An exposed phenylalanine on a β-strand, with an isoleucine beside it and several arginines around it, marked the site on the putative septation protein SpoVG from Mycoplasmatota against which a 122-residue nanobody was varied. All structures and effects on binding described here were computed, not measured.

Target sequence: MQVTDVKIRKISGESRLRGVASITFDNSFVLNDIRVIEGARGIFIAMPSRKTTKGTFRDIAHPVNTETRQIIEECIKVKYQDLLDNPVEEEHEK

Starting nanobody: QVQLQESGGGLVQAGGSLRLSCAASGRTDYIEYMGWFRQAPGKEREFVAAVRWYDGSTYNADSVKGRFTISRDNAKNTVSLQMNSLKPEDTAVYYCAAEGIARETYELEEYWGQGTQVTVSS

Modelled complex:
Amino acid sequence: MQVTDVKIRKISGESRLRGVASITFDNSFVLNDIRVIEGARGIFIAMPSRKTTKGTFRDIAHPVNTETRQIIEECIKVKYQDLLDNPVEEEHEK
Amino acid sequence: QVQLQESGGGLVQAGGSLRLSCAASGRTDYIEYMGWFRQAPGKEREFVAAVRWYDGSTYNADSVKGRFTISRDNAKNTVSLQMNSLKPEDTAVYYCAAEGIARETYELEEYWGQGTQVTVSS
């Protein structure tokens, strides 16, 4: 299973939510609504989740092994850092 | 809010083993790290071990490397610390701790248990 595309919409503001990511696997499956969050020790990602009837949260989708989690996170971190280094240009100002 | 409850502390002879557990309950924030700190009498609280919740990576302080193993159980929202080859200098109050981000506000949150005593006798 390979990551074949990563898209991130940066979120500006005061919160630790830095963006929302979509990731495509094998040009075949898209996972939306991955959250890019500035934790105490750097960026981490959170899988899309929903609130259960018991009031807790459960991931709608998640990697089932460490290697897959790290691949997804690395791809998103690389893209996020690229966006920081090369800010999206607006048509007539920063 | 996350609530942390430790269990498994006690008295053990040097060379023995103990297993600490920490259960997280309540509303679950984005928990990034969960692990253990300890504080011996007259000393500062020190890091022992942590797991990065989402990918299972583990981190151990040098003083416990090779003797303590941290693990997580995602199904039970628990973290365990297997402590082997215990020494008298491991005697301390062991605190479960978690670090994460609040889901609604995206603020950094730290959670601490009440602590459990581990005493290693000669």
């Amino acid at each position: 299973m390979q990551v074949t595309d990563v898209k991130i919409r940066k979120i500006s503001g005061e919160s630790r939510l830095r963006g929302v990511a979509s990731i495509t696997f094998d040009n075949s499956f898209v996972l939306n609504d991955i959250r890019v969050i500035e934790g105490a020790r750097g960026i981490f990602i959170a899988m899309p989740s929903r609130k259960t009837t018991k009031g807790t949260f459960r991931d709608i989708a998640h990697p089932v092994n460490t290697e897959t989690r790290q691949i997804i996170e690395e791809c998103i971190k690389v893209k996020y850092q690229d966006l920081l280094d090369n800010p999206v240009e607006e048509e007539h100002e920063k | 809010q996350v609530q942390l409850q430790e269990s498994g502390g006690g008295l053990v002879q040097a060379g023995g083993s103990l297993r600490l557990s920490c259960a997280a309950s309540g509303r679950t924030d984005y928990i990034e790290y969960m692990g253990w700190f300890r504080q011996a009498p007259g000393k500062e609280r020190e890091f022992v071990a942590a797991v990065r919740w989402y990918d299972g990576s583990t981190y151990n302080a040098d003083s416990v490397k090779g003797r303590f193993t941290i693990s997580r159980d995602n199904a039970k929202n628990t973290v365990s610390l297997q402590m082997n080859s215990l020494k008298p200098e491991d005697t301390a109050v062991y605190y479960c701790a978690a670090e994460g981000i609040a889901r609604e506000t995206y603020e950094l949150e730290e959670y601490w248990g009440q602590g459990t005593q581990v005493t290693v006798s000669s």

Residues were numbered sequentially along each chain, not by an antibody scheme, and all changes were in the binder. In the starting model, binder Tyr30 in CDR1 and Ile101 in CDR3 covered target Ile37 and Phe44, while binder Tyr106 lay against target Arg16, Leu17 and Ile37. CDR2 faced the helical target residues Arg69, Glu73 and Lys77. This design was the initial running best.

Introducing p.Tyr54Glu, p.Tyr59Asp and p.Leu108Gly decreased predicted affinity. In CDR2, Tyr54 had rested on target Phe44 and Arg69, whereas Tyr59 had no stable partner; Leu108 in CDR3 had touched target Arg16 and Ala40. The variant could not be placed reliably, so the loss could not be traced to any one change.

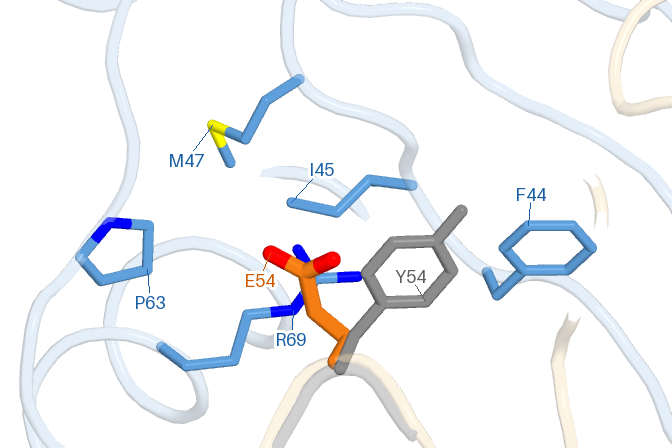
Binder p.Tyr54Glu overlaid on the earlier pose near target Phe44 and Arg69, with the old side chain gray, the new one orange and target residues blue. Throughout, dashed lines are the polar contacts of just the one model drawn; some don't hold up in repeat predictions, and the text doesn't count them.

The modeled complex suggested that p.Glu32Gly, p.Tyr54Glu and p.Leu108Gly together tightened binding. Binder Glu54 stayed against target Phe44 and formed a salt bridge with target Arg69, while Gly32 in CDR1 and Gly108 in CDR3 only grazed target Phe44 and Arg16, respectively. Binder Glu99 switched its salt bridge from target Arg41 to Arg16, and binder Arg52 gained a hydrogen bond to the target Ile43 backbone. Removing bulk may have let the loops settle differently. All three changes were carried forward.

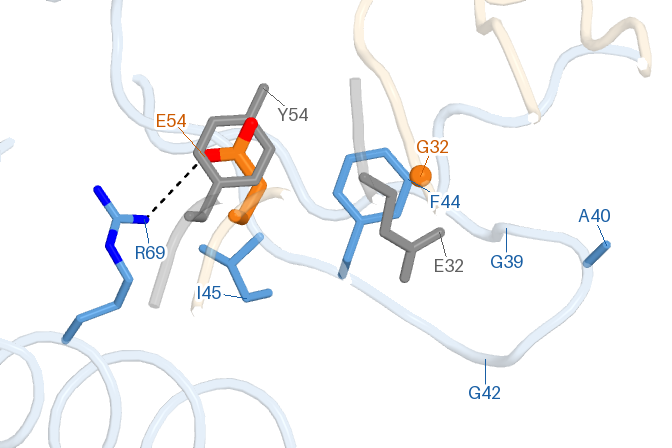
Binder p.Tyr54Glu and p.Glu32Gly with target Ala40, Phe44 and Arg69.

The computed outcome of p.Tyr106Leu was strongly negative for binding. This CDR3 tyrosine had paired its backbone with that of target Arg16, covered target Leu17 and Ile37, and hydrogen-bonded to target Arg35. No dependable pose emerged with leucine, which is hydrophobic but lacks the ring and hydroxyl that probably suited this partly polar patch.

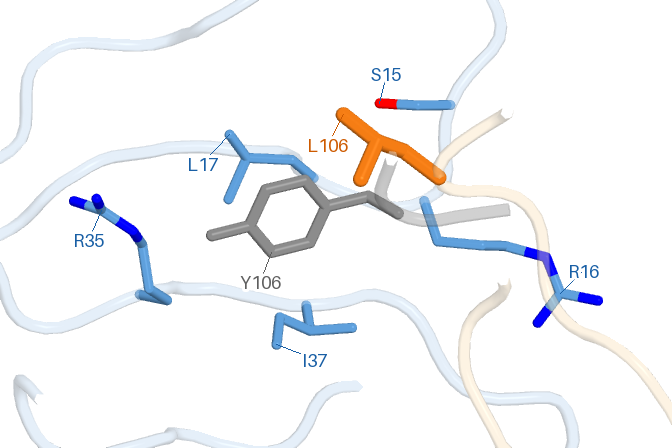
Binder p.Tyr106Leu overlaid on the earlier pose near target Arg16, Leu17, Arg35 and Ile37.

Next came p.Gly32Glu, p.Glu54Tyr and p.Gly108Val, which were predicted to worsen binding greatly. They removed the acid paired with target Arg69 and restored side chains where glycines had skimmed target Phe44 and Arg16. Crowding or lost backbone freedom was plausible, but the complex was too uncertain to show either.

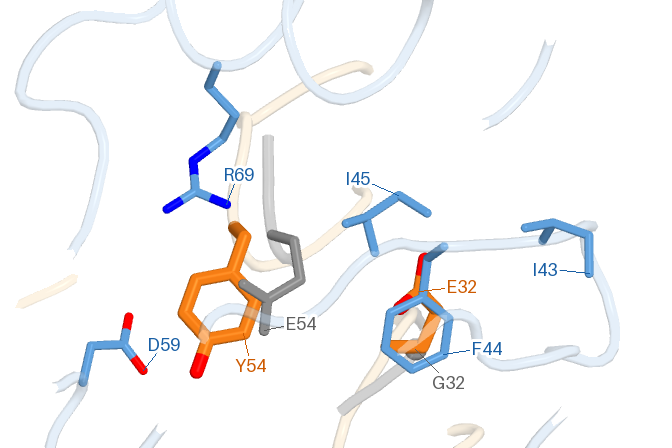
Binder p.Glu54Tyr and p.Gly32Glu overlaid on the earlier pose near target Phe44 and Arg69.

The p.Ile101Asn variant performed far worse than the running best in the prediction. Binder Ile101 had nestled against target Arg16, Ile37 and Phe44, and asparagine gave no credible placement. An amide on this largely nonpolar surface would probably shed water without finding replacement hydrogen bonds.

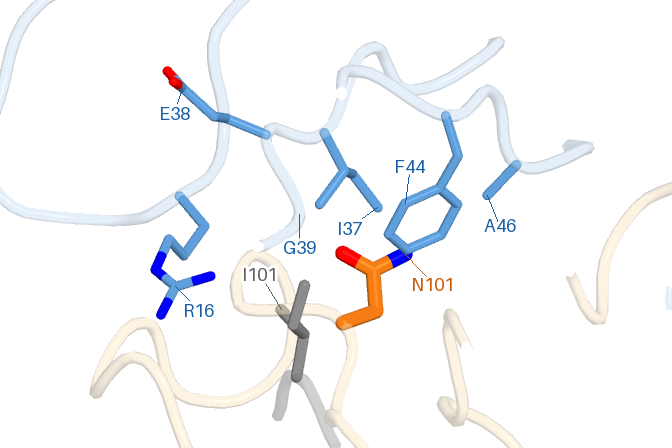
Binder p.Ile101Asn overlaid on the earlier pose near target Arg16, Ile37 and Phe44.

Introducing p.Gly108Pro sharply decreased predicted affinity. Binder Gly108 had only brushed target Arg16, so lost contact hardly explained the result, and the variant's pose was unresolved. Proline restricts the backbone and may have excluded a CDR3 conformation open to glycine.

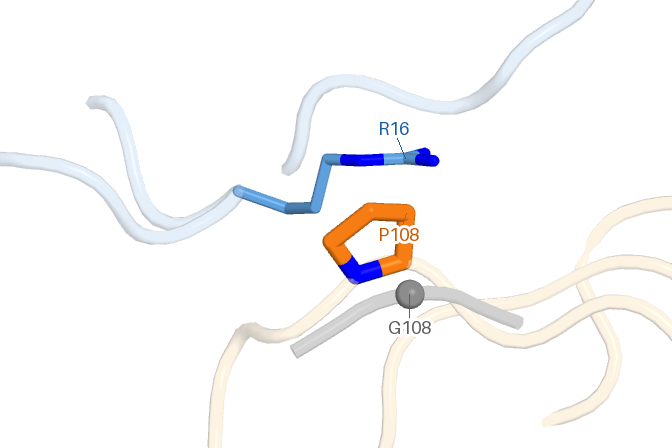
Binder p.Gly108Pro overlaid on the earlier pose near target Arg16.

Modeling suggested that p.Tyr30Leu, p.Tyr33Glu and p.Arg103Val loosened binding considerably. In CDR1, Tyr30 had covered target Ile37, Phe44 and Ala46, and Tyr33 had leaned on target Arg41. In CDR3, Arg103 had hydrogen-bonded to target Ser49 and lain against target Phe57. No reliable complex remained, and the cost of losing the rings could not be separated from that of shortening the arginine.

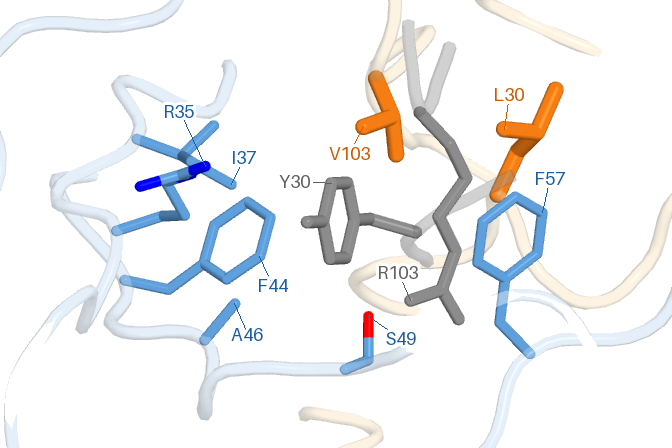
Binder p.Tyr30Leu and p.Arg103Val overlaid on the earlier pose near target Ile37, Phe44, Ser49 and Phe57.

For p.Arg52Asn, the computed effect on binding was strongly negative. This CDR2 arginine had reached the target Ile43 backbone and formed a salt bridge with target Glu73, despite the like charge of target Lys77 nearby. Asparagine, shorter and neutral, presumably could not replace these interactions, and the variant found no well-defined pose.

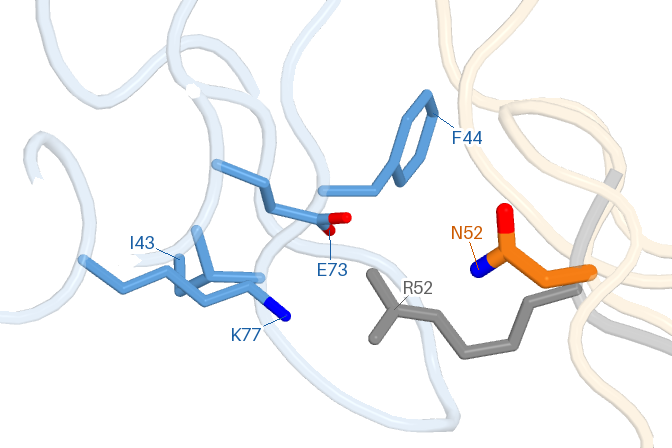
Binder p.Arg52Asn overlaid on the earlier pose near target Ile43, Glu73 and Lys77.

The reversion p.Glu54Tyr, made alone, was predicted to improve binding. Tyrosine kept the contact with target Phe44 and gave up the salt bridge to target Arg69, suggesting that aromatic packing was worth more here than an exposed ion pair. It also pointed to binder positions 32 and 108 as the source of the earlier gain. This variant became the running best.

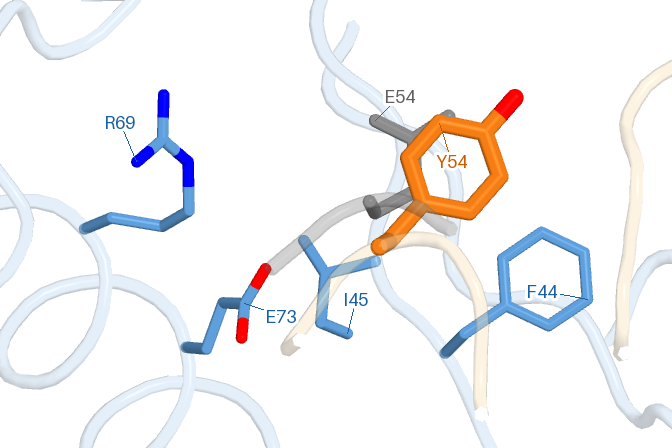
Binder p.Glu54Tyr with target Phe44, Arg69 and Glu73.

A variant combining p.Ser57Thr, p.Arg103Gly and p.Gly108Arg was computed to perform far worse than the running best. Ser57 in CDR2 had made no lasting contact, but glycine at binder position 103 removed the side chain that met target Ser49 and Phe57, and binder Arg108 added positive charge near target Arg16. Either could have hurt; without a trustworthy pose, the cause remained open.

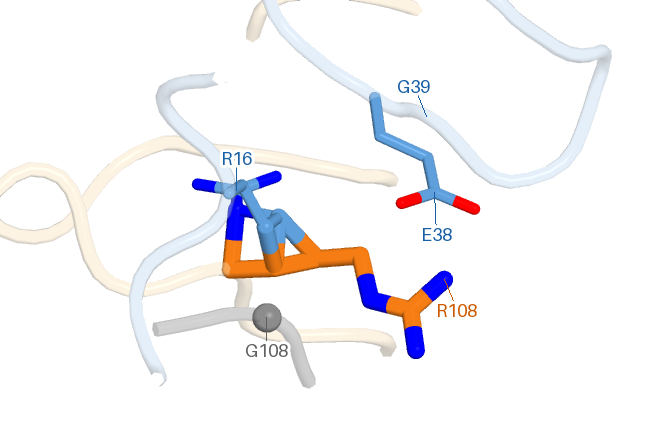
Binder p.Gly108Arg with target Arg16, Glu38 and Gly39.

Introducing p.Tyr54Glu, p.Tyr59Asp and p.Glu109Ser increased predicted affinity. Binder Asp59 formed a salt bridge with target Arg41, where tyrosine had lacked a steady partner. Binder Glu54 remained on target Phe44 and paired again with target Arg69, although close to the like charge of target Glu73. Position 109 in CDR3 made no consistent contact before or after. Because tyrosine had been preferred at position 54 in isolation, the Asp59 bridge was a plausible source of the gain, though an indirect effect of Ser109 was not excluded. All three changes entered the running best.

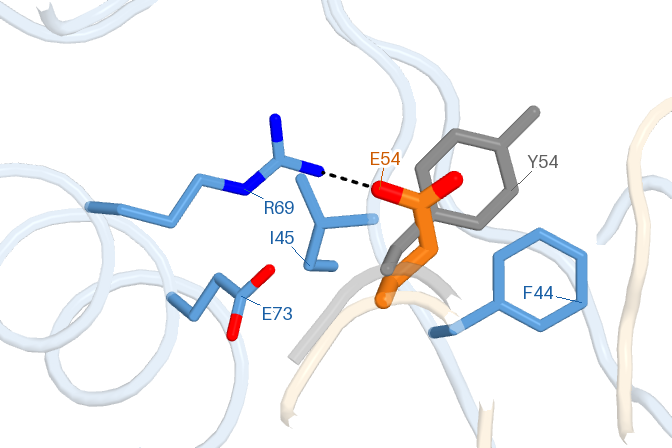
Binder p.Tyr54Glu with target Phe44, Arg69 and Glu73.

The model indicated that p.Tyr30Leu, p.Tyr33Asp and p.Arg103Ile greatly loosened binding. These replaced the rings lying on the target Phe44 patch and target Arg41, along with the arginine against target Phe57, and left the binder without a convincing position. An acid at binder position 33 might in principle pair with target Arg41, but neither combination containing one showed a benefit.

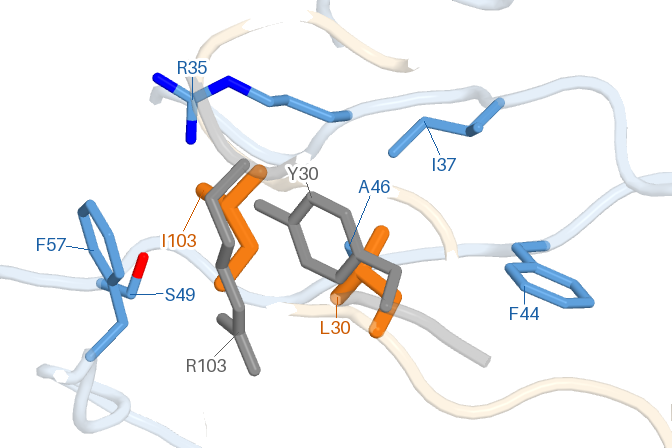
Binder p.Tyr30Leu and p.Arg103Ile with target Ile37, Phe44, Ala46 and Phe57.

The computed outcome of p.Ala50Trp, p.Glu54Asn and p.Arg103Met was markedly negative. Trp50 in CDR2 touched target Arg41, as alanine had, and binder Met103 stayed on target Phe57. However, binder Asn54 lost the salt bridge and made only glancing contact around target Phe44 and Arg69, while framework Phe47 lost its contact with target Arg41. The bulky tryptophan may have disturbed the seating of that arginine, although its effect was not isolated.

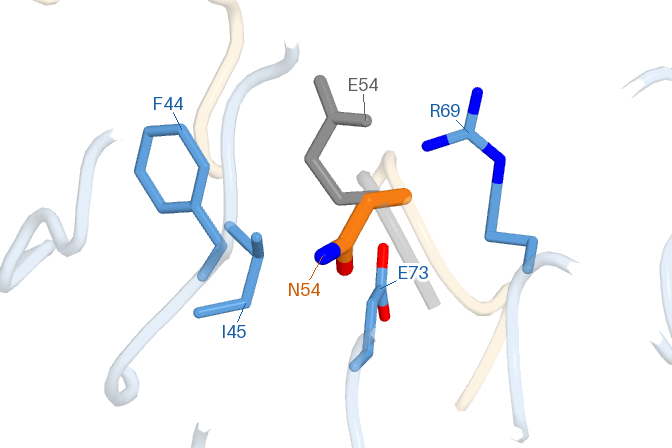
Binder p.Glu54Asn with target Phe44, Ile45, Arg69 and Glu73.

The charge reversal p.Glu104Lys was predicted to worsen binding severely. Glu104 in CDR3 had formed a salt bridge with target Lys51. The variant could not be positioned with confidence, consistent with an attraction having become a repulsion between lysines.

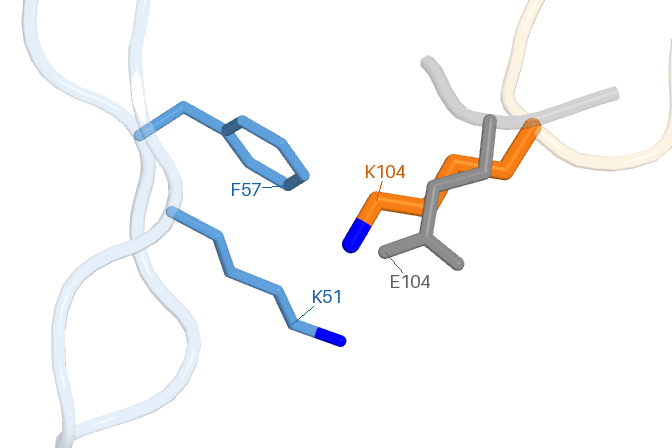
Binder p.Glu104Lys overlaid on the earlier pose near target Lys51 and Phe57.

On its own, p.Arg103Met performed worse than the running best in the model. Methionine preserved the packing against target Phe57, but binder Glu54 exchanged its salt bridge with target Arg69 for a hydrogen bond to the target Ile45 backbone and contact with target Glu73. A long neutral chain thus seemed only a partial substitute, perhaps because arginine can also offer a cation to an aromatic ring.

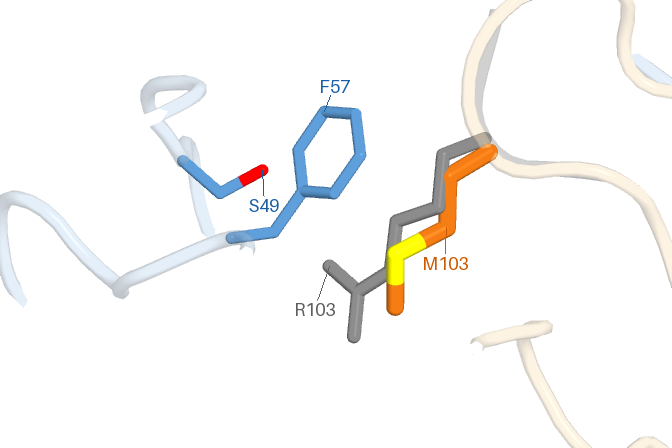
Binder p.Arg103Met with target Ser49 and Phe57.

Introducing p.Glu104Gln, p.Tyr106Leu and p.Gly108Glu greatly decreased predicted affinity. The changes neutralized the partner of target Lys51, removed the ring on target Leu17 and Ile37, and placed an acid near target Arg16; no secure pose resulted. Leucine at binder position 106 had already been damaging alone, so little could be inferred about the other two.

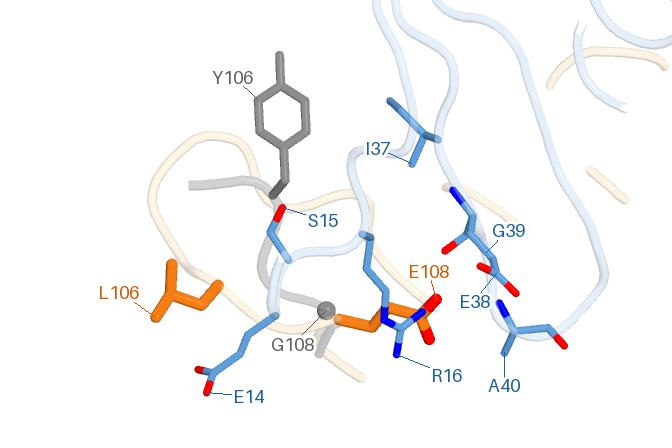
Binder p.Tyr106Leu and p.Gly108Glu overlaid on the earlier pose near target Arg16, Ile37 and Glu38.

The modeled complex suggested that p.Tyr33Phe loosened binding substantially. The binder shifted, and its ring at position 33 met target Phe57 instead of target Arg41. Binder Arg52 lost its packing and hydrogen bond with target Arg41, and binder Asp55 lost its salt bridge with target Lys77. The hydroxyl appeared to help set the pose, although no hydrogen bond from it to the target explained why.

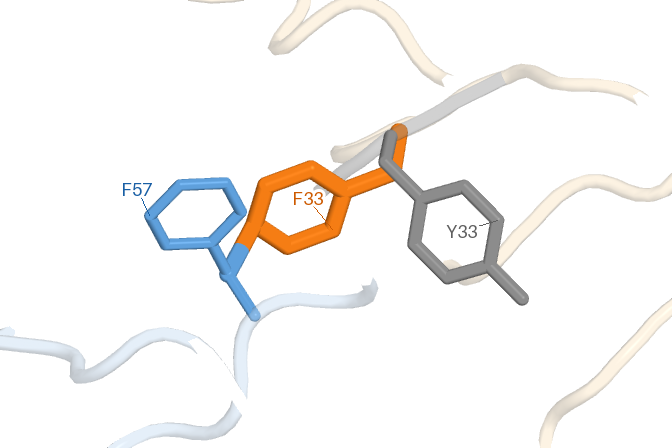
Binder p.Tyr33Phe near target Phe57, with the old binder overlaid on the new pose.

Together, p.Asp59Glu, p.Arg103Leu and p.Gly108Arg were computed to be strongly negative for binding. Binder Glu59 kept the bridge to target Arg41, binder Leu103 stayed on target Phe57, and binder Arg108 pressed against target Arg16, which glycine had scarcely reached. Binder Glu99 lost its bridge to that arginine, possibly through competition from the added cation, and binder Glu54 traded target Arg69 for Lys77. Retained local contacts thus coexisted with rearrangement elsewhere, and the changes were not kept.

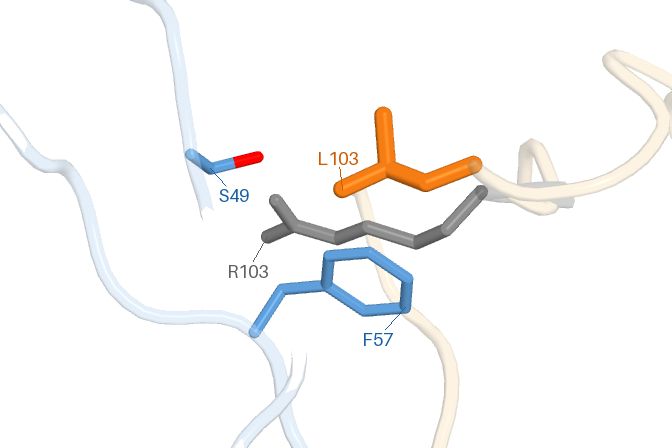
Binder p.Arg103Leu with target Ser49 and Phe57.

The best design overall carried p.Glu32Gly, p.Tyr54Glu, p.Tyr59Asp, p.Leu108Gly and p.Glu109Ser. It was predicted to bind far better than the starting nanobody, and its interface was modeled with moderate confidence.

Final nanobody: QVQLQESGGGLVQAGGSLRLSCAASGRTDYIGYMGWFRQAPGKEREFVAAVRWEDGSTDNADSVKGRFTISRDNAKNTVSLQMNSLKPEDTAVYYCAAEGIARETYEGSEYWGQGTQVTVSS

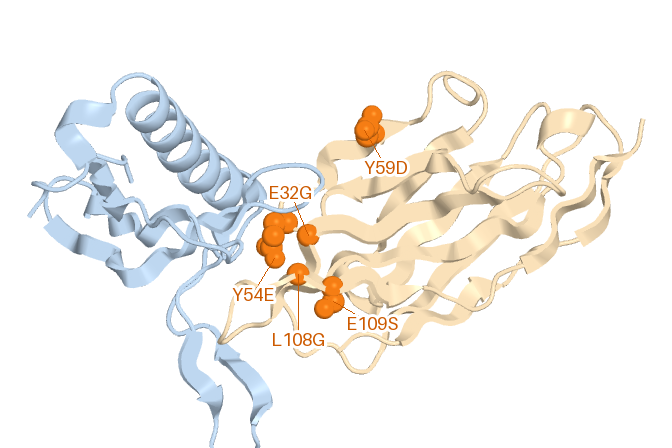
The final complex, with the target pale blue, the binder pale orange and side chains that differ from the start as orange spheres.

Taken together, the predictions favored a binder that covered target Ile37 and Phe44 and neighboring Leu17 with aromatic and branched hydrophobic side chains. Binder Ile101 and Tyr106 were each supported by a single change, and Tyr30 only by combinations. Around this core, the models favored acids facing the target's basic residues: binder Asp59 at target Arg41, Glu99 at target Arg16, Glu104 at target Lys51 and Asp55 at target Lys77, of which only Glu104 was tested alone. They also preferred binder Tyr33, hydroxyl included, and Arg52, both finally beside target Arg41, and binder Arg103 against target Phe57.

Binder position 54 accepted glutamate or tyrosine against target Phe44, with tyrosine ahead in the only direct comparison. Glycine at binder positions 32 and 108 accompanied every predicted gain, although their contributions were not separated. The predictions argued against a polar residue at binder position 101, leucine at 106, positive charge at 104, proline at 108, and neutral replacements for the arginines at 52 and 103. Combinations that added bulk at binder positions 50 or 108 were also disfavored.